Target, a SpoVG family protein from Bacillus: MEIKVNEQAQKFHLATNQGNWQPMIGHAIQIDEFTLCACPMFDTVFGTVLNISEVTTGHRVLLPIPVVGDAYEKTSTAAGTVAFLRTEVAEEIKRVINKVGKQKIIEQIEKSKKYNAEHLPEMPPIEDVDRDWMSDETADATH

Starting binder, a 94-residue minibinder: MIKIIKLYLFEPFFEYLISYLKENLGISKPKLLEETDDERIYTFTSKKTGNIYIISKIKKPPSELSEEEKEEVRKSNKETGKEIAKEIKEVLKQ

Predicted complex (target, then binder):
């Protein structure tokens, strides 16, 4: 399977059981025809986590990855984060795809889209995130 | 109300989680309050919660942390992350 990680941060949307979309910021991961995303967020059970979702449905595809230990250390730089997504995260997603089968995943995506159409408003567009907003306030190097 | 949030994060997750808070709590741009040898301390506000927040960012890379410091990071990222998650969940109900 071919893996591509988008280095441009984007805003994605998580489907909630409260009838709304929850925005989150992270990176798209393309694995063959499947578009996934990895976005750090806060979880009521696991704390600070990396969330892995299917982009077109806003549905989670893996258990949240706590940002502790190995994951914390490997995501301490921008380059390390992209490498972690391309290798360890993408390999876990590939393992799930191989175990479940592509056709069943496609069917689950279609079922989720029908469910979303009945329970959620239209998903907002995926947009690039302007990181200069933070750089101006933090006085970081090149700006 | 003033809430103190201790998160021990690095780039880029620090930036992504601040952006996440912007989207979900409507926070202001963080302003640098203080910088020490060990951390940068920021403040921001949220109109949705009515709170003023103080957050810290670690300057020391993970390779330079002791095992004791790593355990403190683990506990703080777990505990503080849960507290923030509960605040966001409450805001989303409204």

The site is a largely nonpolar stretch of the target's strands, including P23, I25, P40 and F42, flanked by helical patches around Y72 and W133. The binder lays its first helix across this surface, while its second helix reaches the target's F42, the following loop and Y72. All structures and outcomes here come from computational prediction, and real binding may differ. Each round tests one or more replacements in the incumbent, the best design so far.

## Round 1

Swap in F13→Y/Y20→F/N24→M and the binder is predicted to end up much weaker. Y13 gains a hydrogen bond to target T75 but loses touch with target L50 and T81. F20 lacks the hydroxyl that bonded to target Q22, and M24 cannot keep asparagine's hydrogen bond to the target's P23 backbone. Any of these could contribute, and the starting design stays.

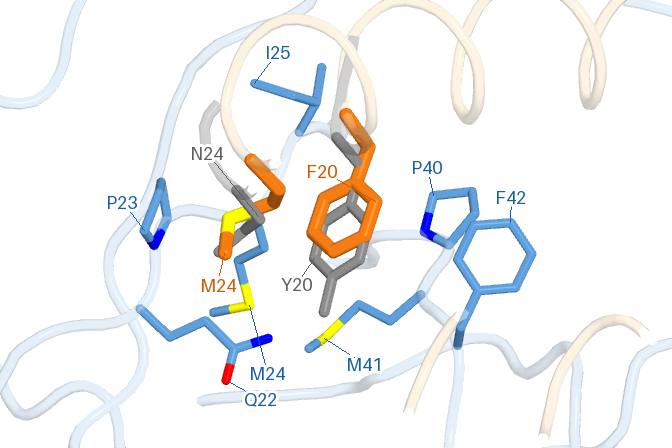
Y20→F and N24→M near target Q22, P23 and F42, with old side chains gray, new ones orange and target residues blue. Only one of the repeated predictions is pictured each time, with dashes for its possible hydrogen bonds; only those that persist from model to model count as bonds in the text.

## Round 2

K31→N seems to leave predicted affinity intact. The lysine, on a binder strand, only grazes target E137, and asparagine makes no lasting contact. There is apparently little to lose here, and the incumbent stands.

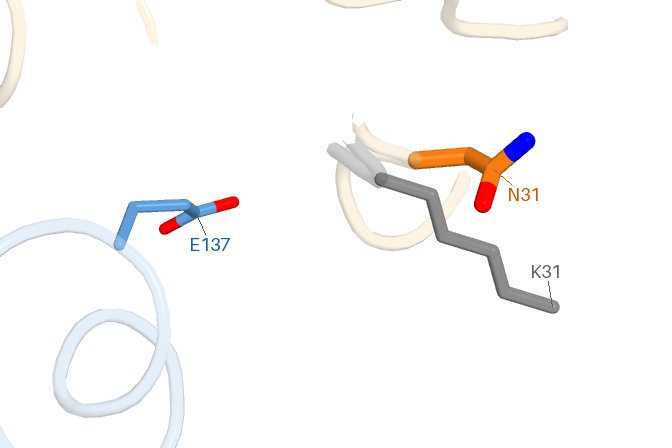
K31→N beside target E137.

## Round 3

The modeled complex suggests that E15→M does not appreciably change binding. This first-helix position gives up its salt bridge with target R131 but still leans against target M134. The charge pair appears dispensable, perhaps because water competes for it. E15 is retained.

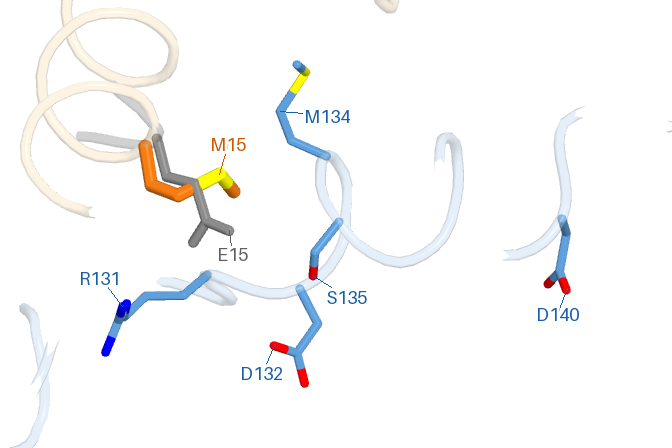
E15→M with target R131 and M134.

## Round 4

Swap in I58→V and the binder is expected to bind much like the incumbent. Shortening this strand residue by one carbon removes only a glancing contact with target Y72. The replacement is not kept.

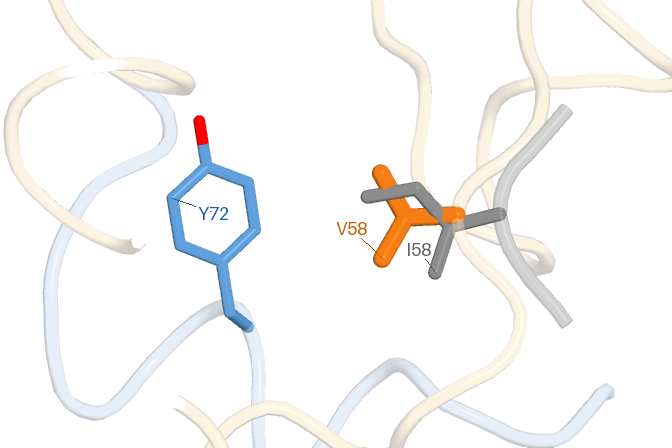
I58→V near target Y72.

## Round 5

G81→F seems to diminish predicted affinity sharply. The glycine sits where the second helix passes close to target F42, D43, G47 and T48. Phenylalanine does contact target F42 and G47, but the pose shifts, and binder F10, Y20 and P62 each lose a partner. The likely reason is that the ring has no room, so the binder must move to fit it. Glycine stays.

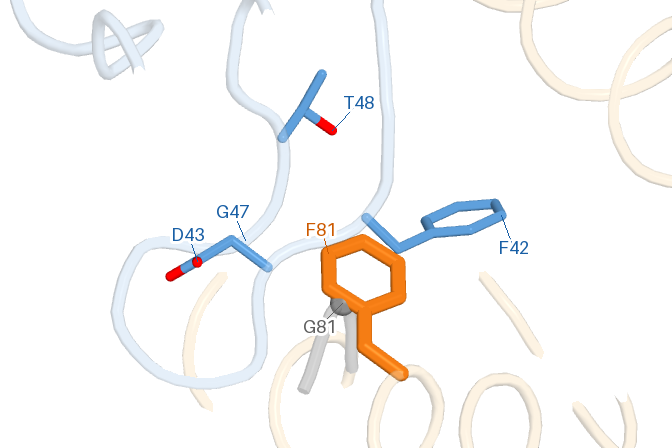
G81→F among target F42, D43, G47 and T48.

## Round 6

The modeled complex suggests that S19→L tightens binding. Serine, in the first helix, touches only target I25, whereas leucine spans target I25 and W133. A larger nonpolar side chain plausibly suits the space between them, and leucine also favors a helix. Binder L32 picks up a contact with target D140 as well. This design becomes the incumbent.

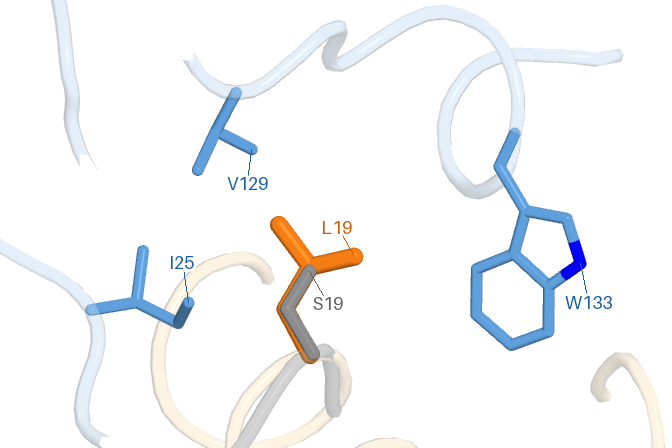
S19→L with target I25, V129 and W133.

## Round 7

Swap in K93→W and the binder ends up weaker in the prediction. At the end of the second helix, tryptophan rests against target Q18, which lysine hardly reaches. Contacts grow elsewhere too, but first-helix residues lose target A78, M134 and M24. These mixed changes offer no clear explanation, and K93 stays.

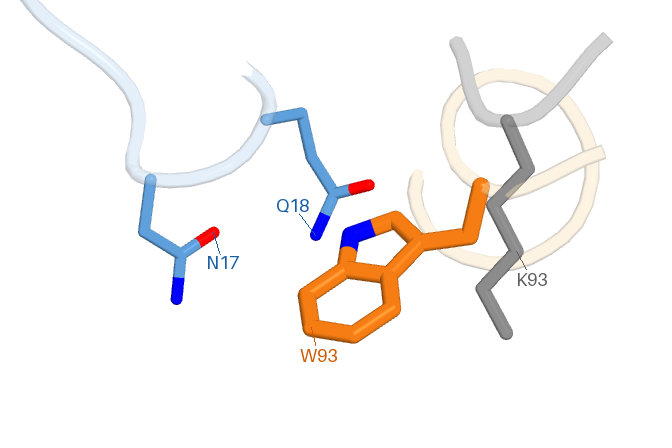
K93→W beside target N17 and Q18.

## Round 8

K82→R seems to preserve the computed affinity. Both side chains lie against target V45 in the loop facing the second helix, and arginine adds a hydrogen bond to its backbone. That bond brings no evident benefit, so the incumbent is unchanged.

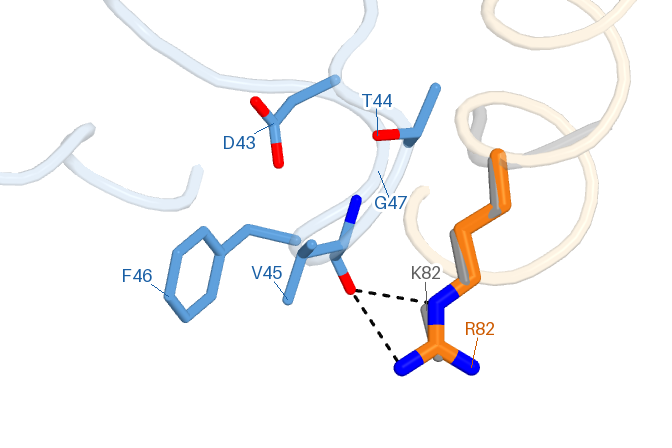
K82→R along the target loop from D43 to G47.

## Round 9

The modeled complex suggests that L7→W/E23→Q/N77→D loosens binding. W7 meets target F42 as leucine does. Q23 reduces a salt bridge with target K11 to a neutral hydrogen bond. D77, in the second helix, exchanges backbone hydrogen bonding with target T48 for a bond to target Y72. Altered polar pairing or a crowded tryptophan could be responsible, and all three are dropped.

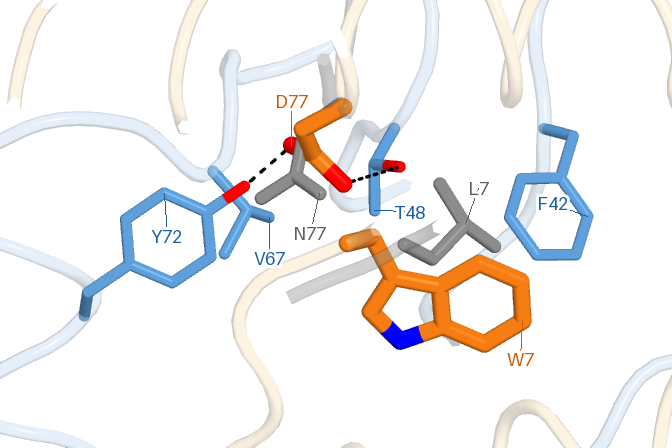
N77→D and L7→W with target F42, T48, V67 and Y72.

## Round 10

Swap in K29→M/L32→W/I88→A and predicted binding stays about level. M29 keeps the loop's contact with target W133 but loses a salt bridge to target D136. W32 lets go of target A139 and D140, and A88 no longer brushes target F42. These contacts look peripheral, although gains elsewhere may compensate. None of the replacements is kept.

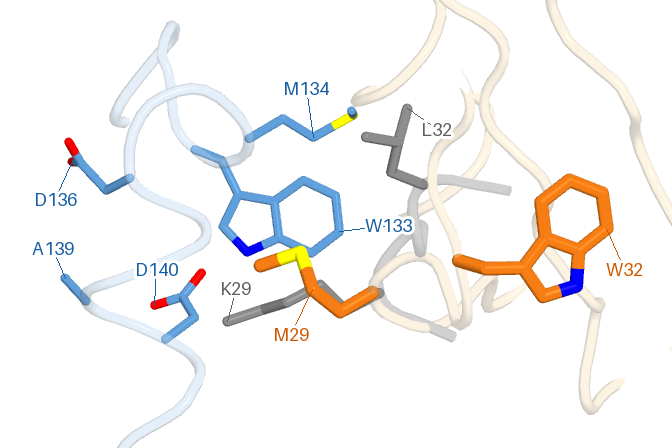
K29→M and L32→W near target W133, D136, A139 and D140.

## Round 11

P12→A/L17→I/L92→I seems to leave modeled affinity where it is. In the first helix, A12 keeps target T77 but loses A78 and T81, while I17 keeps target P40 and F42 but loses M41. At the end of the second helix, I92 adds contacts with target Q18 and N20. Losses and gains may cancel, and the incumbent holds.

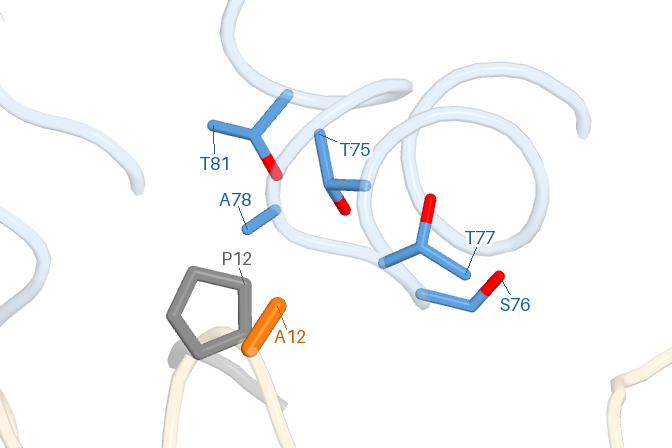
P12→A with target T77, A78 and T81.

## Round 12

The modeled complex suggests that L17→I/N24→F/K29→E loosens binding greatly. Of its target partners, I17 now retains only F42. F24 forfeits the hydrogen bond to the target's P23 backbone. E29 slips away from target W133 and puts a negative charge where lysine pairs with target D136. Binder Y16 also loses packing against target A9 and H27.

Since I17 is tolerated in round 11, suspicion falls on the other two. Losing N24 is shared with round 1, though neither round isolates it. The set is discarded.

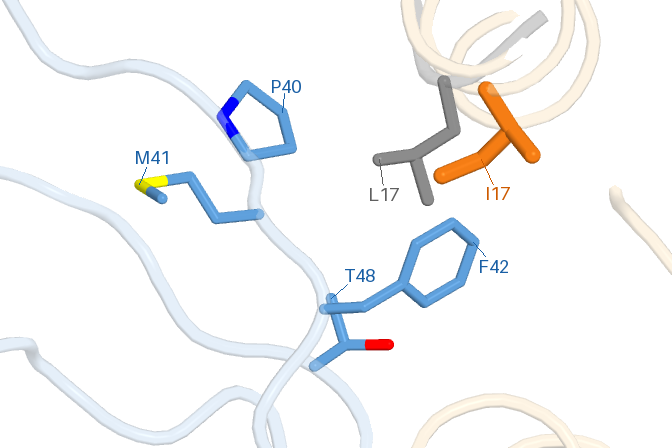
L17→I with target P40, M41, F42 and T48.

## Round 13

Swap in F13→L/R74→Y/L92→N and the binder is predicted to end up stronger. L13 preserves the incumbent's contacts with target P40, V67 and T75, so an aromatic ring appears unnecessary there. In the second helix, R74 meets only target V68, whereas tyrosine also lies against target G69 and Y72 and hydrogen-bonds to the G69 backbone. N92 leaves target Q22 and just skims Q18. Tyrosine's mix of packing and polar bonding is an attractive explanation, but it is not tested alone. All three enter the incumbent.

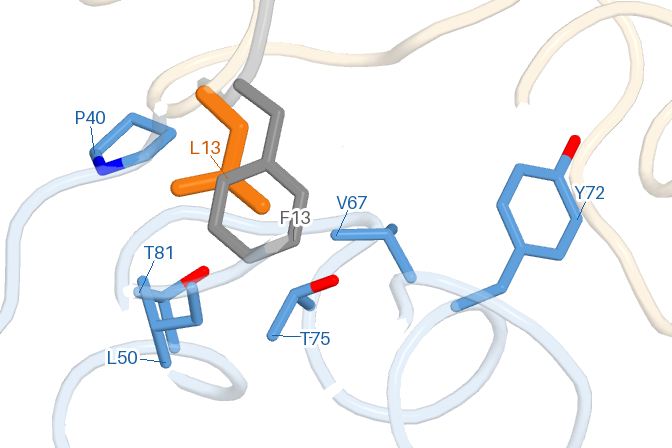
F13→L among target P40, L50, V67 and T75.

## Round 14

Y20→A/S28→T/K78→R seems to enhance predicted affinity. Alanine surrenders tyrosine's hydrogen bond to target Q22 and its contacts with target M24, M41 and F42. T28 and R78, like the residues they replace, have only faint contact, near target W133 and F46 respectively.

Elsewhere, binder Y8, K89 and N92 gain backbone hydrogen bonds with target Y72, Q18 and N20, while binder N77 loses one with target T48. Removing a bulky ring may let the binder settle differently, but the local contacts do not explain the gain. This design becomes the incumbent.

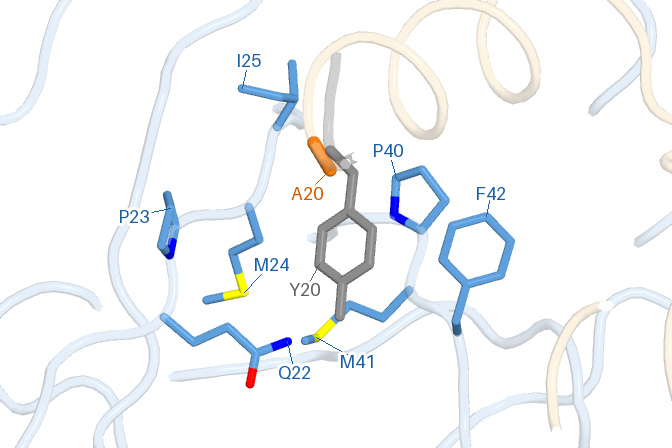
Y20→A with target Q22, P23, I25 and F42.

## Round 15

The modeled complex suggests that P12→Y/N77→Q/K93→L loosens binding. Each new residue makes more contact than the old: Y12 adds hydrogen bonds to target H27 and R131, Q77 bonds to target T48, and L93 settles against target Q18. However, binder Y8 and L9 lose their hold on target Y72, and L13 loses target T75. The local gains may come at the expense of the overall fit, and the incumbent remains.

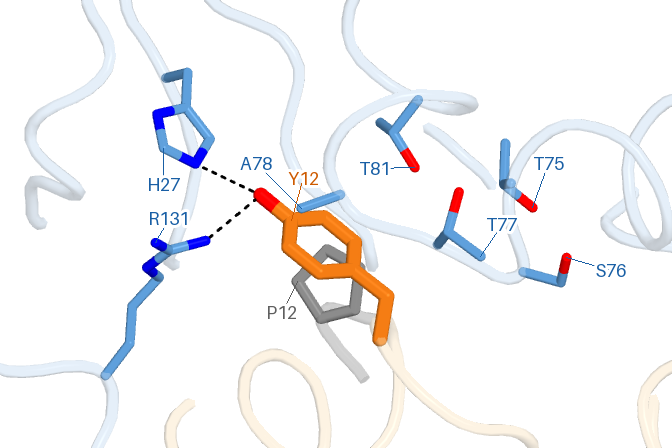
P12→Y with target H27, T77, A78, T81 and R131.

## Round 16

Swap in F14→N/L17→M/P62→Y and the binder is expected to end up weaker. N14 trades a marginal contact with target M134 for one with target Y72. M17 keeps leucine's partners and adds target T48, while Y62 meets the same target helix as proline. Binder Y8 and L9 again lose target Y72, and I18 loses target M134. Removing a hydrophobic ring or a rigid loop proline might disturb the binder's shape, though the cause is unresolved. None is kept.

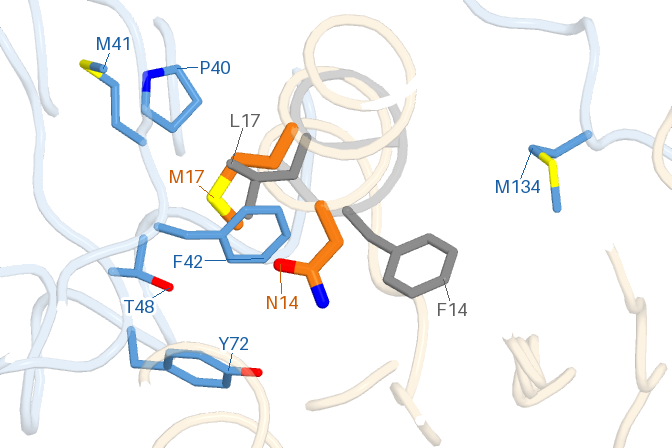
L17→M and F14→N with target P40, F42, T48, Y72 and M134.

## The resulting design

The round 14 design is the best overall, with a confidently modeled interface and much stronger predicted binding than the start. It carries F13→L/S19→L/Y20→A/S28→T/R74→Y/K78→R/L92→N.

Final binder: MIKIIKLYLFEPLFEYLILALKENLGITKPKLLEETDDERIYTFTSKKTGNIYIISKIKKPPSELSEEEKEEVYKSNRETGKEIAKEIKEVNKQ

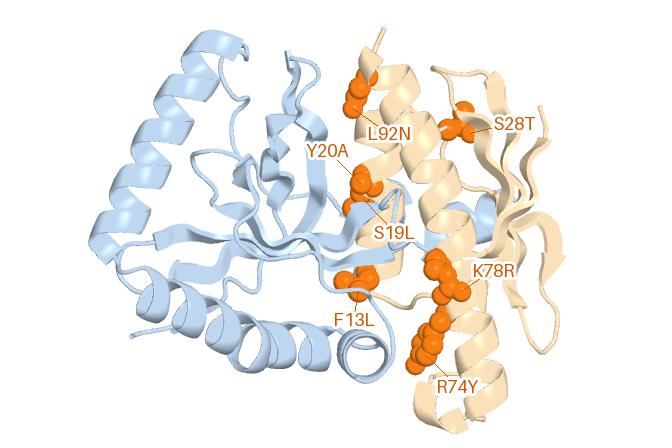
The final complex, with the target pale blue, the binder pale orange and side chains that differ from the start as orange spheres.

## What this target wants

The predictions favor a first helix with a hydrophobic face. Binder L13, Y16 and L17 gather around target P40, L17 and L21 cover target F42, and I18 and L19 meet target W133. Leucine at 19 is the only gain traced to a single replacement. At the polar edge, the best design keeps Y16 bonded to target H27, E23 paired with target K11, and N24 bonded to the target's P23 backbone.

Target Y72 offers another anchor, engaged by binder residues 8 to 10, P62, V73 and Y74. Tyrosine at 74, alanine at 20 and leucine at 13 are each favored only as part of a combination. The second helix appears to need a very small residue at 81, where it passes close to the target.

The predictions argue against bulk at 81 and tryptophan at 93, and more tentatively against nonpolar replacements for N24, changes to N77, or a negative charge at 29. Removing the salt bridge at 15 or adding a hydrogen bond at 82 makes little computed difference. Added contact seems most useful when it fills available space without displacing the rest of the interface.